Seminar notes: redesigning a 78-residue minibinder against an Rrf2 family protein

Our target was an Rrf2 family protein from Peptococcus, possibly one domain of it.

Target sequence: MKISTKGRYGLRVLIDLAERNTSEERETLRAISERQQITVKYLEQIMVPLLHAGYVRSYRGHSGGYVLSKASSEIYVGDVIRTMEGSLAPVSCLEANVDACPMANECPTRSLWEGLEKIIAAYLDQITVADLVDHTVAEYELVRIQENRA

Starting binder: GGASDEEAEDFVSYAFNTIVYWRSRKIFGEPPDEEDEEATPETRARLRALILTMPMDPEERAFLLDLLNEYEALLDAQ

Predicted complex (target, then binder):
């Protein structure tokens, strides 16, 4: 997994929309761009996968713009990162194409990376966008990860 | 016809927002807020012709064309 700017900015867009969660107030890319310091051109690239995954809805007209299409408490961080980055795998050889790794069949570290991926997923899949808005992430992750180790 | 300099500068945003709006309606199945026929074969063909001919950065043109192609592929899959 590489949590690139695409994954980080995808989350920031969803947080921004969640903080302004009213059905009458649709947020333009320009407004999001100014608040988040992300160019409109890059926001366009971010918005496409968010729309395709059903996290945002678009409206047209002078009052047009973007809103969340579901409650921020129903949007899980792990799913957002998978949408934006393709996977939670910490190395590319765990992704859908293991033939890309020249050592795939005899890799001495594959189980290490699979274990790390499981820990990352266990952490991120329990955190919602609402948790990020509310700043309530801290206690979750340590307890759940330790319990899932076994 | 001829577009003003502001309209030419805003065309990329207009095209993006139009295609994304069409996709949004298809995904959510909602009736339009106002007019619906924005995604007819004629309006799609006109938008494609404008994307191909209006001055813009080649990367932006490729992005918009890919976005429109993806939308039309969704329509064909129905």
């Amino acid at each position: 997994m590489k949590i690139s700017t695409k994954g980080r900015y995808g989350l920031r867009v969803l947080i921004d929309l969640a903080e302004r969660n009213t059905s009458e107030e649709r947020e333009t890319l320009r407004a999001i761009s100014e608040r988040q310091q992300i160019t409109v051109k890059y926001l366009e690239q971010i918005m496409v996968p968010l729309l395709h995954a059903g996290y945002v809805r678009s409206y047209r007209g002078h009052s047009g713009g973007y809103v969340l299409s579901k409650a921020s408490s129903e949007i899980y961080v792990g799913d957002v990162i998978r949408t934006m980055e393709g996977s939670l795998a910490p190395v590319s050889c765990l992704e859908a194409n293991v033939d890309a790794c020249p050592m795939a069949n005899e890799c001495p570290t594959r189980s290490l990376w699979e274990g790390l991926e499981k820990i990352i997923a266990a952490y991120l899949d329990q955190i919602t966008v609402a948790d990020l808005v509310d700043h309530t992430v801290a206690e979750y992750e340590l307890v759940r990860i330790q319990e899932n180790r076994a | 016809g001829g577009a003003s300099d502001e309209e030419a500068e805003d065309f990329v945003s207009y095209a993006f927002n139009t295609i994304v709006y069409w996709r949004s309606r298809k995904i959510f199945g909602e009736p339009p807020d106002e007019e619906d026929e924005e995604a007819t074969p004629e309006t799609r063909a006109r938008l494609r012709a404008l994307i191909l001919t209006m001055p813009m950065d080649p990367e932006e043109r490729a992005f918009l064309l890919d976005l429109l192609n993806e939308y039309e592929a969704l329509l064909d899959a129905q």

Every structure and every verdict here came from computation, not from a measured affinity.

The first variant was E30Y + L67Y. Binder Glu30, in a loop, made slight contact with target Arg57, while binder Leu67, on helix 3, rested against target Val48. The pair was predicted to bind far worse than the starting design. A variant replaced the running best only when predicted to bind better, so the starting design kept that place. The model gave no dependable placement for either tyrosine. Leu67 had a nonpolar neighbor, and tyrosine's added bulk and hydroxyl may have suited it poorly, but the two substitutions cannot be separated.

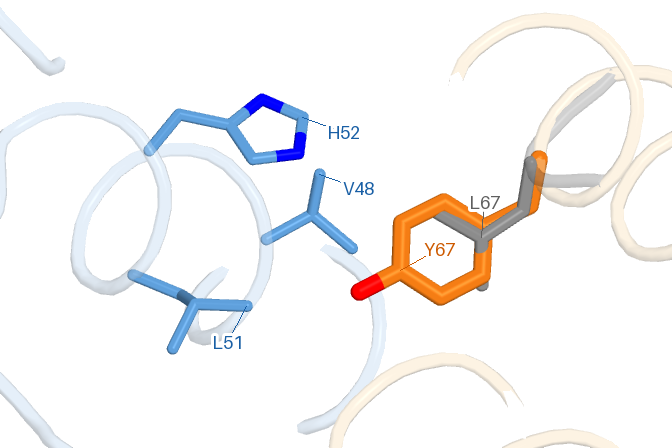
L67Y laid onto the earlier design's pose, with the old side chain gray, the new one orange and target Val48, Leu51 and His52 blue. Throughout, dashed lines are the polar contacts of just the one model drawn; the discussion ignores those that don't recur across predictions.

Next came V20P + S24I, both on helix 1. Binder Val20 lay against target Leu51 and Tyr66. Binder Ser24 touched target Ser58 and used its side chain to hydrogen-bond that residue's backbone. Together the substitutions were predicted to impair binding severely, and the new residues could not be placed with confidence. Proline disfavors the middle of a helix, and isoleucine cannot make serine's hydrogen bond; either may have contributed.

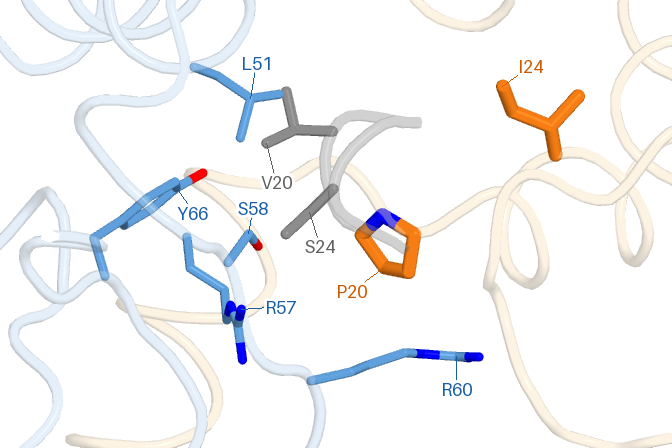
V20P and S24I laid onto the earlier design's pose, near target Leu51, Arg57, Ser58, Arg60 and Tyr66.

The third variant was Y21E + E60Y. Binder Tyr21, on helix 1, contacted target Tyr59 and Arg60; binder Glu60, on helix 3, lightly touched target Lys41. This variant, too, was predicted to bind far worse. Glu21 still met Arg60 but no longer reached Tyr59. Tyr60 leaned on Lys41 and hydrogen-bonded to target Glu44. Elsewhere, binder Phe16 lost target Leu29 and Val48, and binder Asn17 lost its hydrogen bond to target Tyr66. Giving up the aromatic ring at position 21 probably hurt, though the new Tyr60 leaves that unproven.

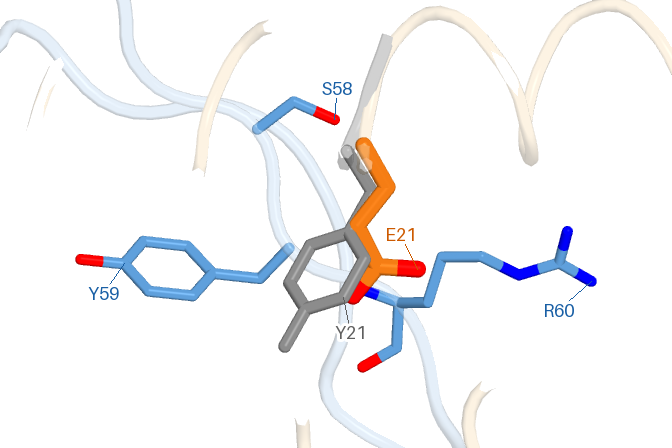
Y21E beside target Ser58, Tyr59 and Arg60.

F28K + E70K followed, again on the starting design. Binder Phe28, on helix 1, covered target Gly54, Val56, Arg57 and Ser69. Binder Glu70, on helix 3, only grazed target His52. The prediction was far worse binding, with neither lysine reliably positioned. A likely factor is charge: Lys28 would put a positive group near the positive Arg57, where an aromatic ring had been.

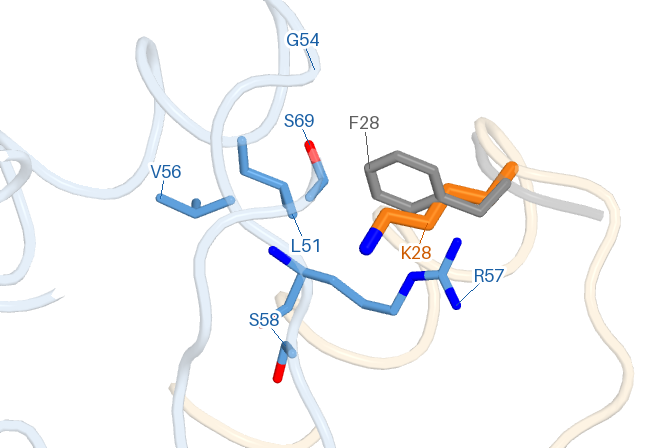
F28K laid onto the earlier design's pose, with target Leu51, Gly54, Val56, Arg57, Ser58 and Ser69.

V20K + E30Q returned to two positions already seen. Val20 still faced target Leu51 and Tyr66, and Glu30 still had its slight contact with target Arg57. Binding was predicted to be far worse than for the running best, and the interface could not be modelled with confidence. A long, charged lysine is a poor match for the nonpolar Leu51, which may be part of the reason; the glutamine's share is unknown.

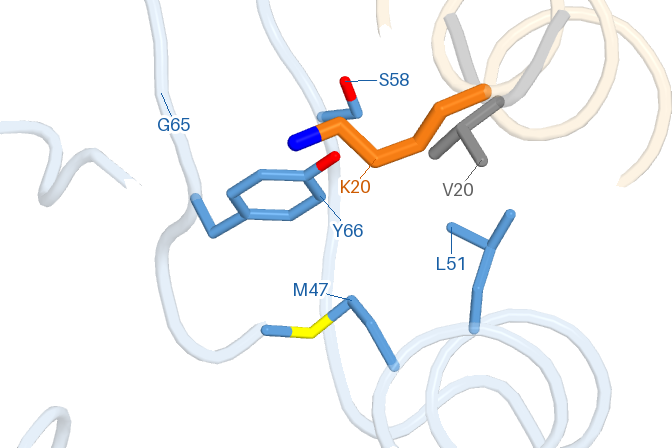
V20K laid onto the earlier design's pose, near target Met47, Leu51, Ser58, Gly65 and Tyr66.

In E38M + E60L, binder Glu38 sat in a loop without a lasting contact to the target, and binder Glu60 lightly touched target Lys41. The variant was predicted to bind far worse. Met38 found no lasting partner either, while Leu60 lay against Lys41. Binder Asn17 lost its hydrogen bond to target Tyr66, and Val20 lost target Leu51. Replacing an acid beside a lysine with a nonpolar side chain may have cost favorable charge, although E60L was not tested alone.

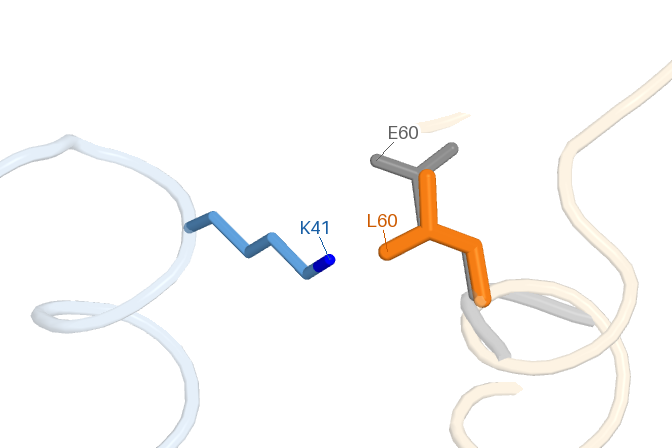
E60L beside target Lys41.

The next variant, F28M + E59L, changed binder Phe28, with its contacts to target Gly54, Val56, Arg57 and Ser69, and binder Glu59, a helix 3 residue in a salt bridge with target Lys41. It was predicted to impair binding by a wide margin, and neither new side chain had a trustworthy position. Leucine cannot form the salt bridge, and methionine lacks phenylalanine's ring, so both losses are plausible causes.

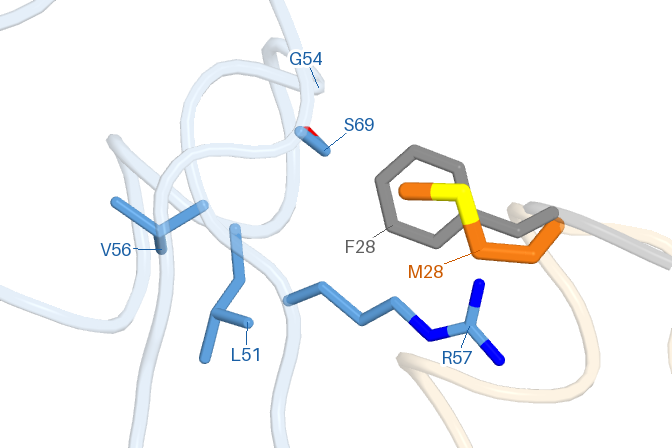
F28M near target Leu51, Gly54, Val56, Arg57 and Ser69.

R23F + M54F came next. Binder Arg23, on helix 1, lay along target Leu51 and His52 and hydrogen-bonded to His52; binder Met54, in a loop, had no lasting target contact. Predicted binding was again far worse, without a reliable pose. Phenylalanine could not replace arginine's hydrogen bond, which may have mattered, but the change at Met54 clouds the picture.

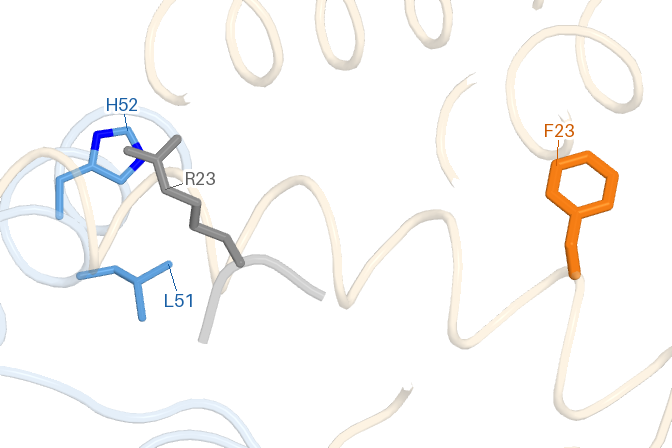
R23F laid onto the earlier design's pose, beside target Leu51 and His52.

A single substitution, L67F, then tested helix 3 by itself. Binder Leu67 rested on target Val48. With phenylalanine there, the design was predicted to bind far worse than the running best. Phe67 touched the same Val48, so the contacts do not explain the size of the drop. The larger ring may simply have fitted badly in this version of the binder.

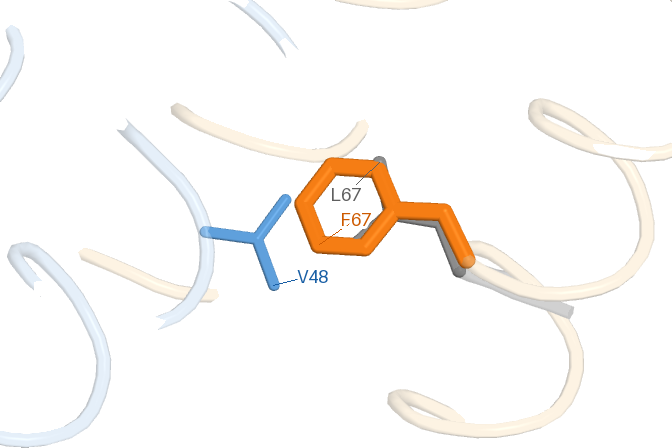
L67F beside target Val48.

V20A was also made alone. Val20 touched target Leu51 and Tyr66. Here the variant was predicted to bind better, and it became the running best, so Ala20 was carried forward. Alanine kept Tyr66 but not Leu51. Binder Phe16 gained target Met47, while binder Ile27 lost Leu51 and Phe28 lost Val56. The contacts alone do not account for a gain; a smaller nonpolar side chain may have relieved crowding.

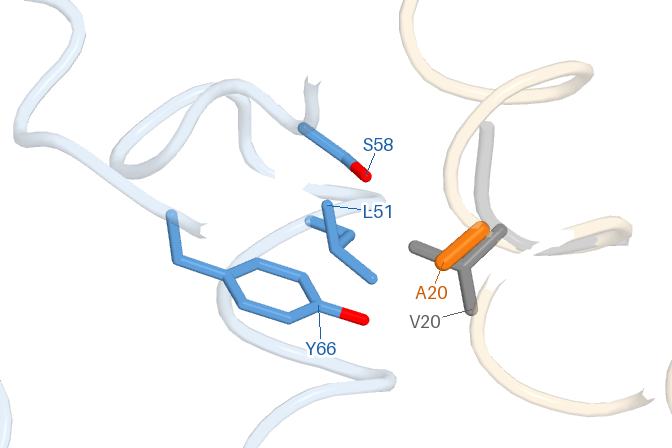
V20A near target Leu51, Ser58 and Tyr66.

On that new background, F28D was tried alone. Binder Phe28 now touched target Gly54, Arg57 and Ser69. The variant was predicted to bind far worse. Asp28 did form a salt bridge with Arg57, but contact with Gly54 and Ser69 disappeared. The likely lesson is that one matched charge did not make up for the lost ring.

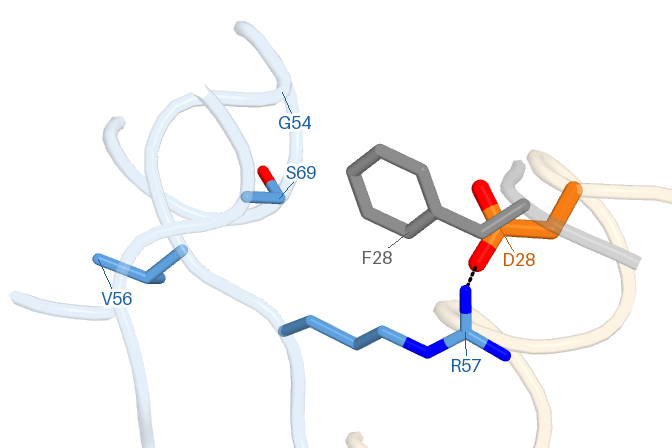
F28D near target Gly54, Val56, Arg57 and Ser69.

A20P put proline where the running best had alanine, at a helix 1 position touching target Tyr66. By itself, this substitution was predicted to impair binding greatly, and no dependable interface emerged. Proline lacks the backbone hydrogen a helix normally uses, so a disturbed helix 1 is the probable reason.

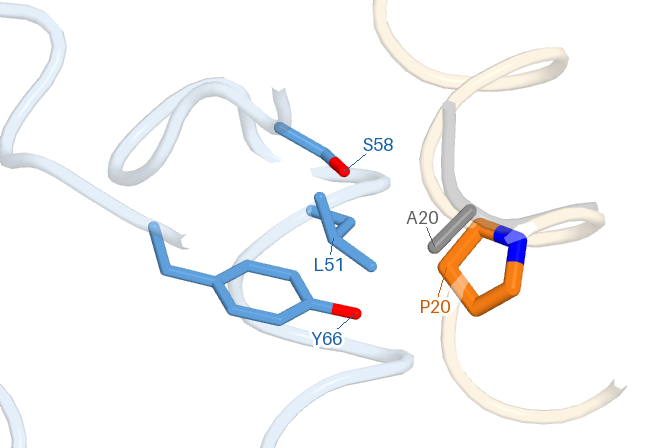
A20P laid onto the earlier design's pose, near target Leu51, Ser58 and Tyr66.

F28N brought a neutral polar residue to the Phe28 site, which faced target Gly54, Arg57 and Ser69. It was predicted to bind worse, a plain loss rather than a large one. Asn28 contacted Arg57 and hydrogen-bonded to it, but Gly54 and Ser69 were no longer covered, and binder Arg23 lost its contact with target His52. As with aspartate, a polar link to Arg57 seems not to have replaced the aromatic surface.

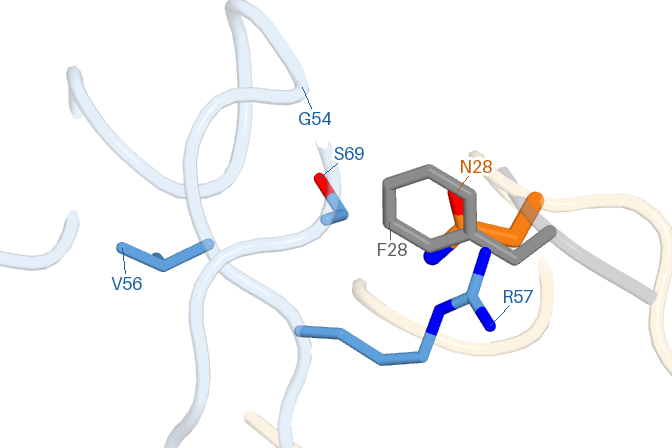
F28N near target Gly54, Val56, Arg57 and Ser69.

The same substitution returned in A20S + F28N. Ala20 touched target Tyr66, and Phe28 had the contacts just described. The pair was predicted to bind far worse than the running best. Ser20 kept Tyr66; Asn28 kept Arg57 but lacked the hydrogen bond, and Arg23 again lost His52. Because F28N alone fell less, Ser20 appears to have added to the harm, perhaps because its hydroxyl was unwelcome there.

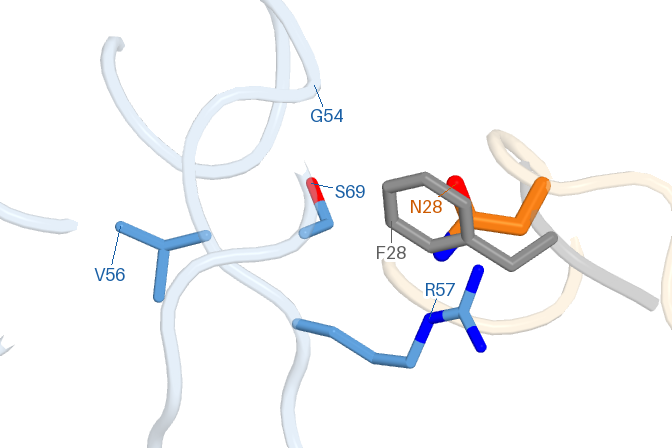
F28N, from the variant that also carried A20S, near target Gly54, Val56, Arg57 and Ser69.

I27V + L67F was the following variant. Binder Ile27, on helix 1, lay against target His52, and Leu67 against target Val48. Together they were predicted to improve binding, and both moved into the running best. Val27 had no lasting target contact, while Phe67 reached Val48 and Leu51. Binder Tyr14 and Asn17 both gained contact with target His62, Asn17 also hydrogen-bonding through its side chain to that residue's backbone; Phe28 lost Gly54. The ring's added nonpolar contact may have helped, yet L67F had failed in the starting design, so its value seems to depend on the surroundings.

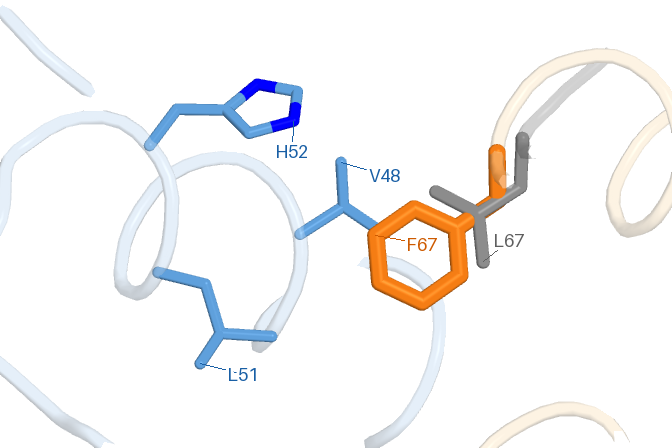
L67F near target Val48, Leu51 and His52.

R23L + E30L then changed two charged residues. Arg23 touched target His52 and hydrogen-bonded through its side chain to the backbone of target Leu51. Glu30 by now contacted target Arg57 and formed a salt bridge with it. The variant was predicted to bind better and became the running best, with both leucines kept. Leu23 met Leu51 and His52, and Leu30 still lay on Arg57. Phe28 regained Gly54 and Glu59 its salt bridge with Lys41, while the contacts to His62 vanished. Leu23 beside Leu51 is a sensible nonpolar match, but the gain belongs to the pair.

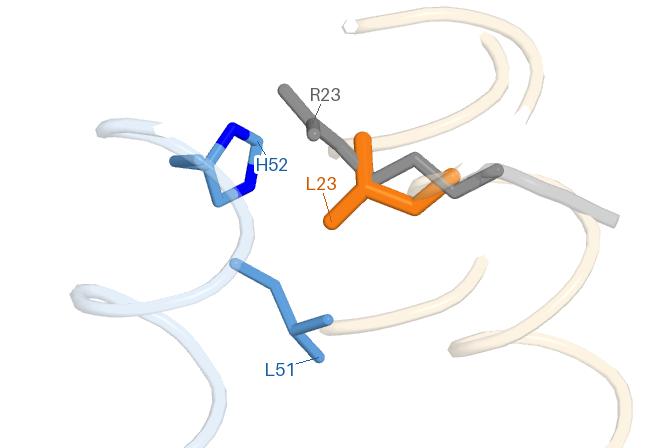
R23L beside target Leu51 and His52.

With E37R + F67S, attention moved to binder Glu37, a loop residue in a salt bridge with target Arg60, and to Phe67, which now touched target Val48. The variant was predicted to bind worse. Arg37 made no lasting contact, and Ser67 had only a faint one with Val48. Val27 gained His52, but binder Glu70 lost a hydrogen bond to that same histidine. Placing arginine near Arg60 swaps attraction for repulsion, a likely contributor alongside the smaller, polar Ser67.

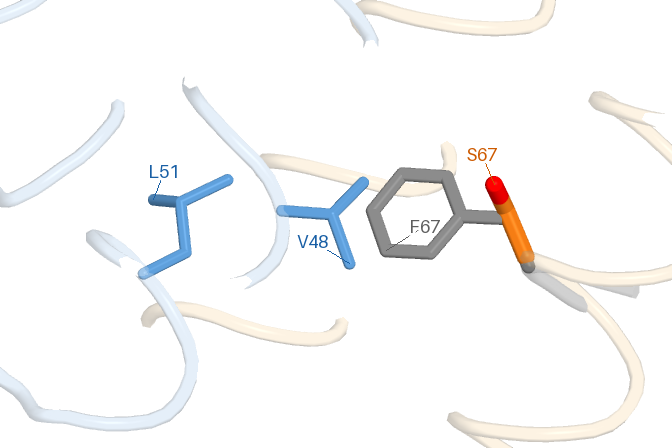
F67S near target Val48 and Leu51.

Y14D + L30E came after that. Binder Tyr14, on helix 1, made slight contact with target Arg60, and Leu30 lay against target Arg57. The prediction was far worse binding, and the model could not settle the interface. This restored the original glutamate at position 30, but opposite charge near Arg57 evidently did not rescue the variant. Tyr14's lost ring may have mattered; the pairing leaves the cause open.

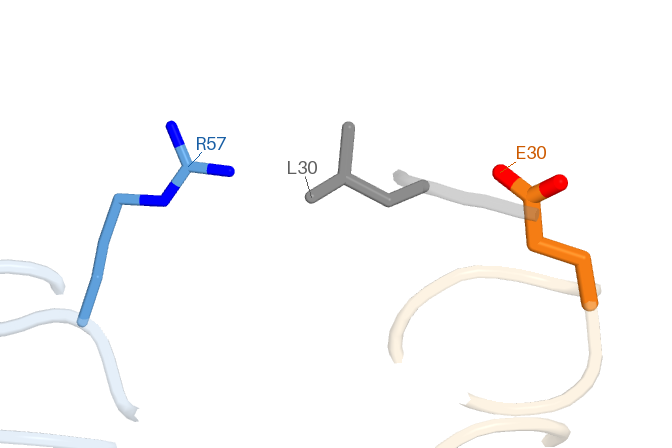
L30E laid onto the earlier design's pose, beside target Arg57.

The last variant was D36F alone. Binder Asp36, in a loop, lightly touched target Arg60. Its replacement was predicted to bind far worse than the running best. Phe36 had no lasting contact, and the whole pose shifted; Tyr21 lost Arg60, and Glu59 lost its salt bridge with Lys41. Losing a negative charge near Arg60 is a plausible trigger, though the shift makes the cause hard to pin down.

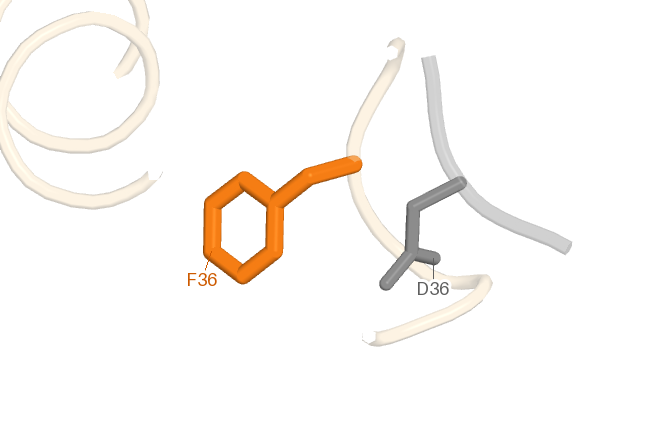
D36F, with the old binder laid onto the new pose and no target residue close enough to be drawn.

The overall best was therefore the starting design carrying V20A + R23L + I27V + E30L + L67F, predicted to bind far better than where we began.

Final binder: GGASDEEAEDFVSYAFNTIAYWLSRKVFGLPPDEEDEEATPETRARLRALILTMPMDPEERAFLLDFLNEYEALLDAQ

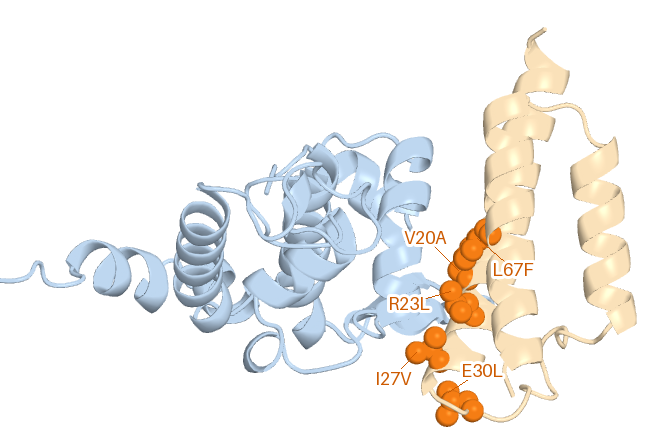
The whole final complex, with the target pale blue, the binder pale orange and the side chains that differ from the start shown as orange spheres.

So what does this target seem to want? The predictions favor a binder whose helix 1 carries much of the interface. At position 28 they favor phenylalanine over target Gly54, Arg57 and Ser69: aspartate and asparagine each lost when tested alone, and lysine and methionine fell in pairs. At position 20 they favor small, nonpolar alanine. Proline is the clearest thing to avoid there, while lysine and serine also look unpromising.

At position 23, leucine against target Leu51 and His52 is favored, with the caution that it arrived together with Leu30. Position 30 tolerates leucine on Arg57 in that same pairing. At position 67, phenylalanine near Val48 is favored only in the later background, so it should be tested in context.

Around the edges, the predictions favor keeping acids near the target's basic residues: binder Glu59 by Lys41, and Asp36 and Glu37 by Arg60. Of these, only Asp36 was tested alone. Tyr21, against target Tyr59 and Arg60, and Ser24, hydrogen-bonded to the backbone of Ser58, also look worth keeping, though each was changed only alongside another residue. Phe16 and Phe63, both nonpolar against the target's helices, and Asn17, hydrogen-bonded to Tyr66, were never substituted; their contacts in the final model are the only argument for them.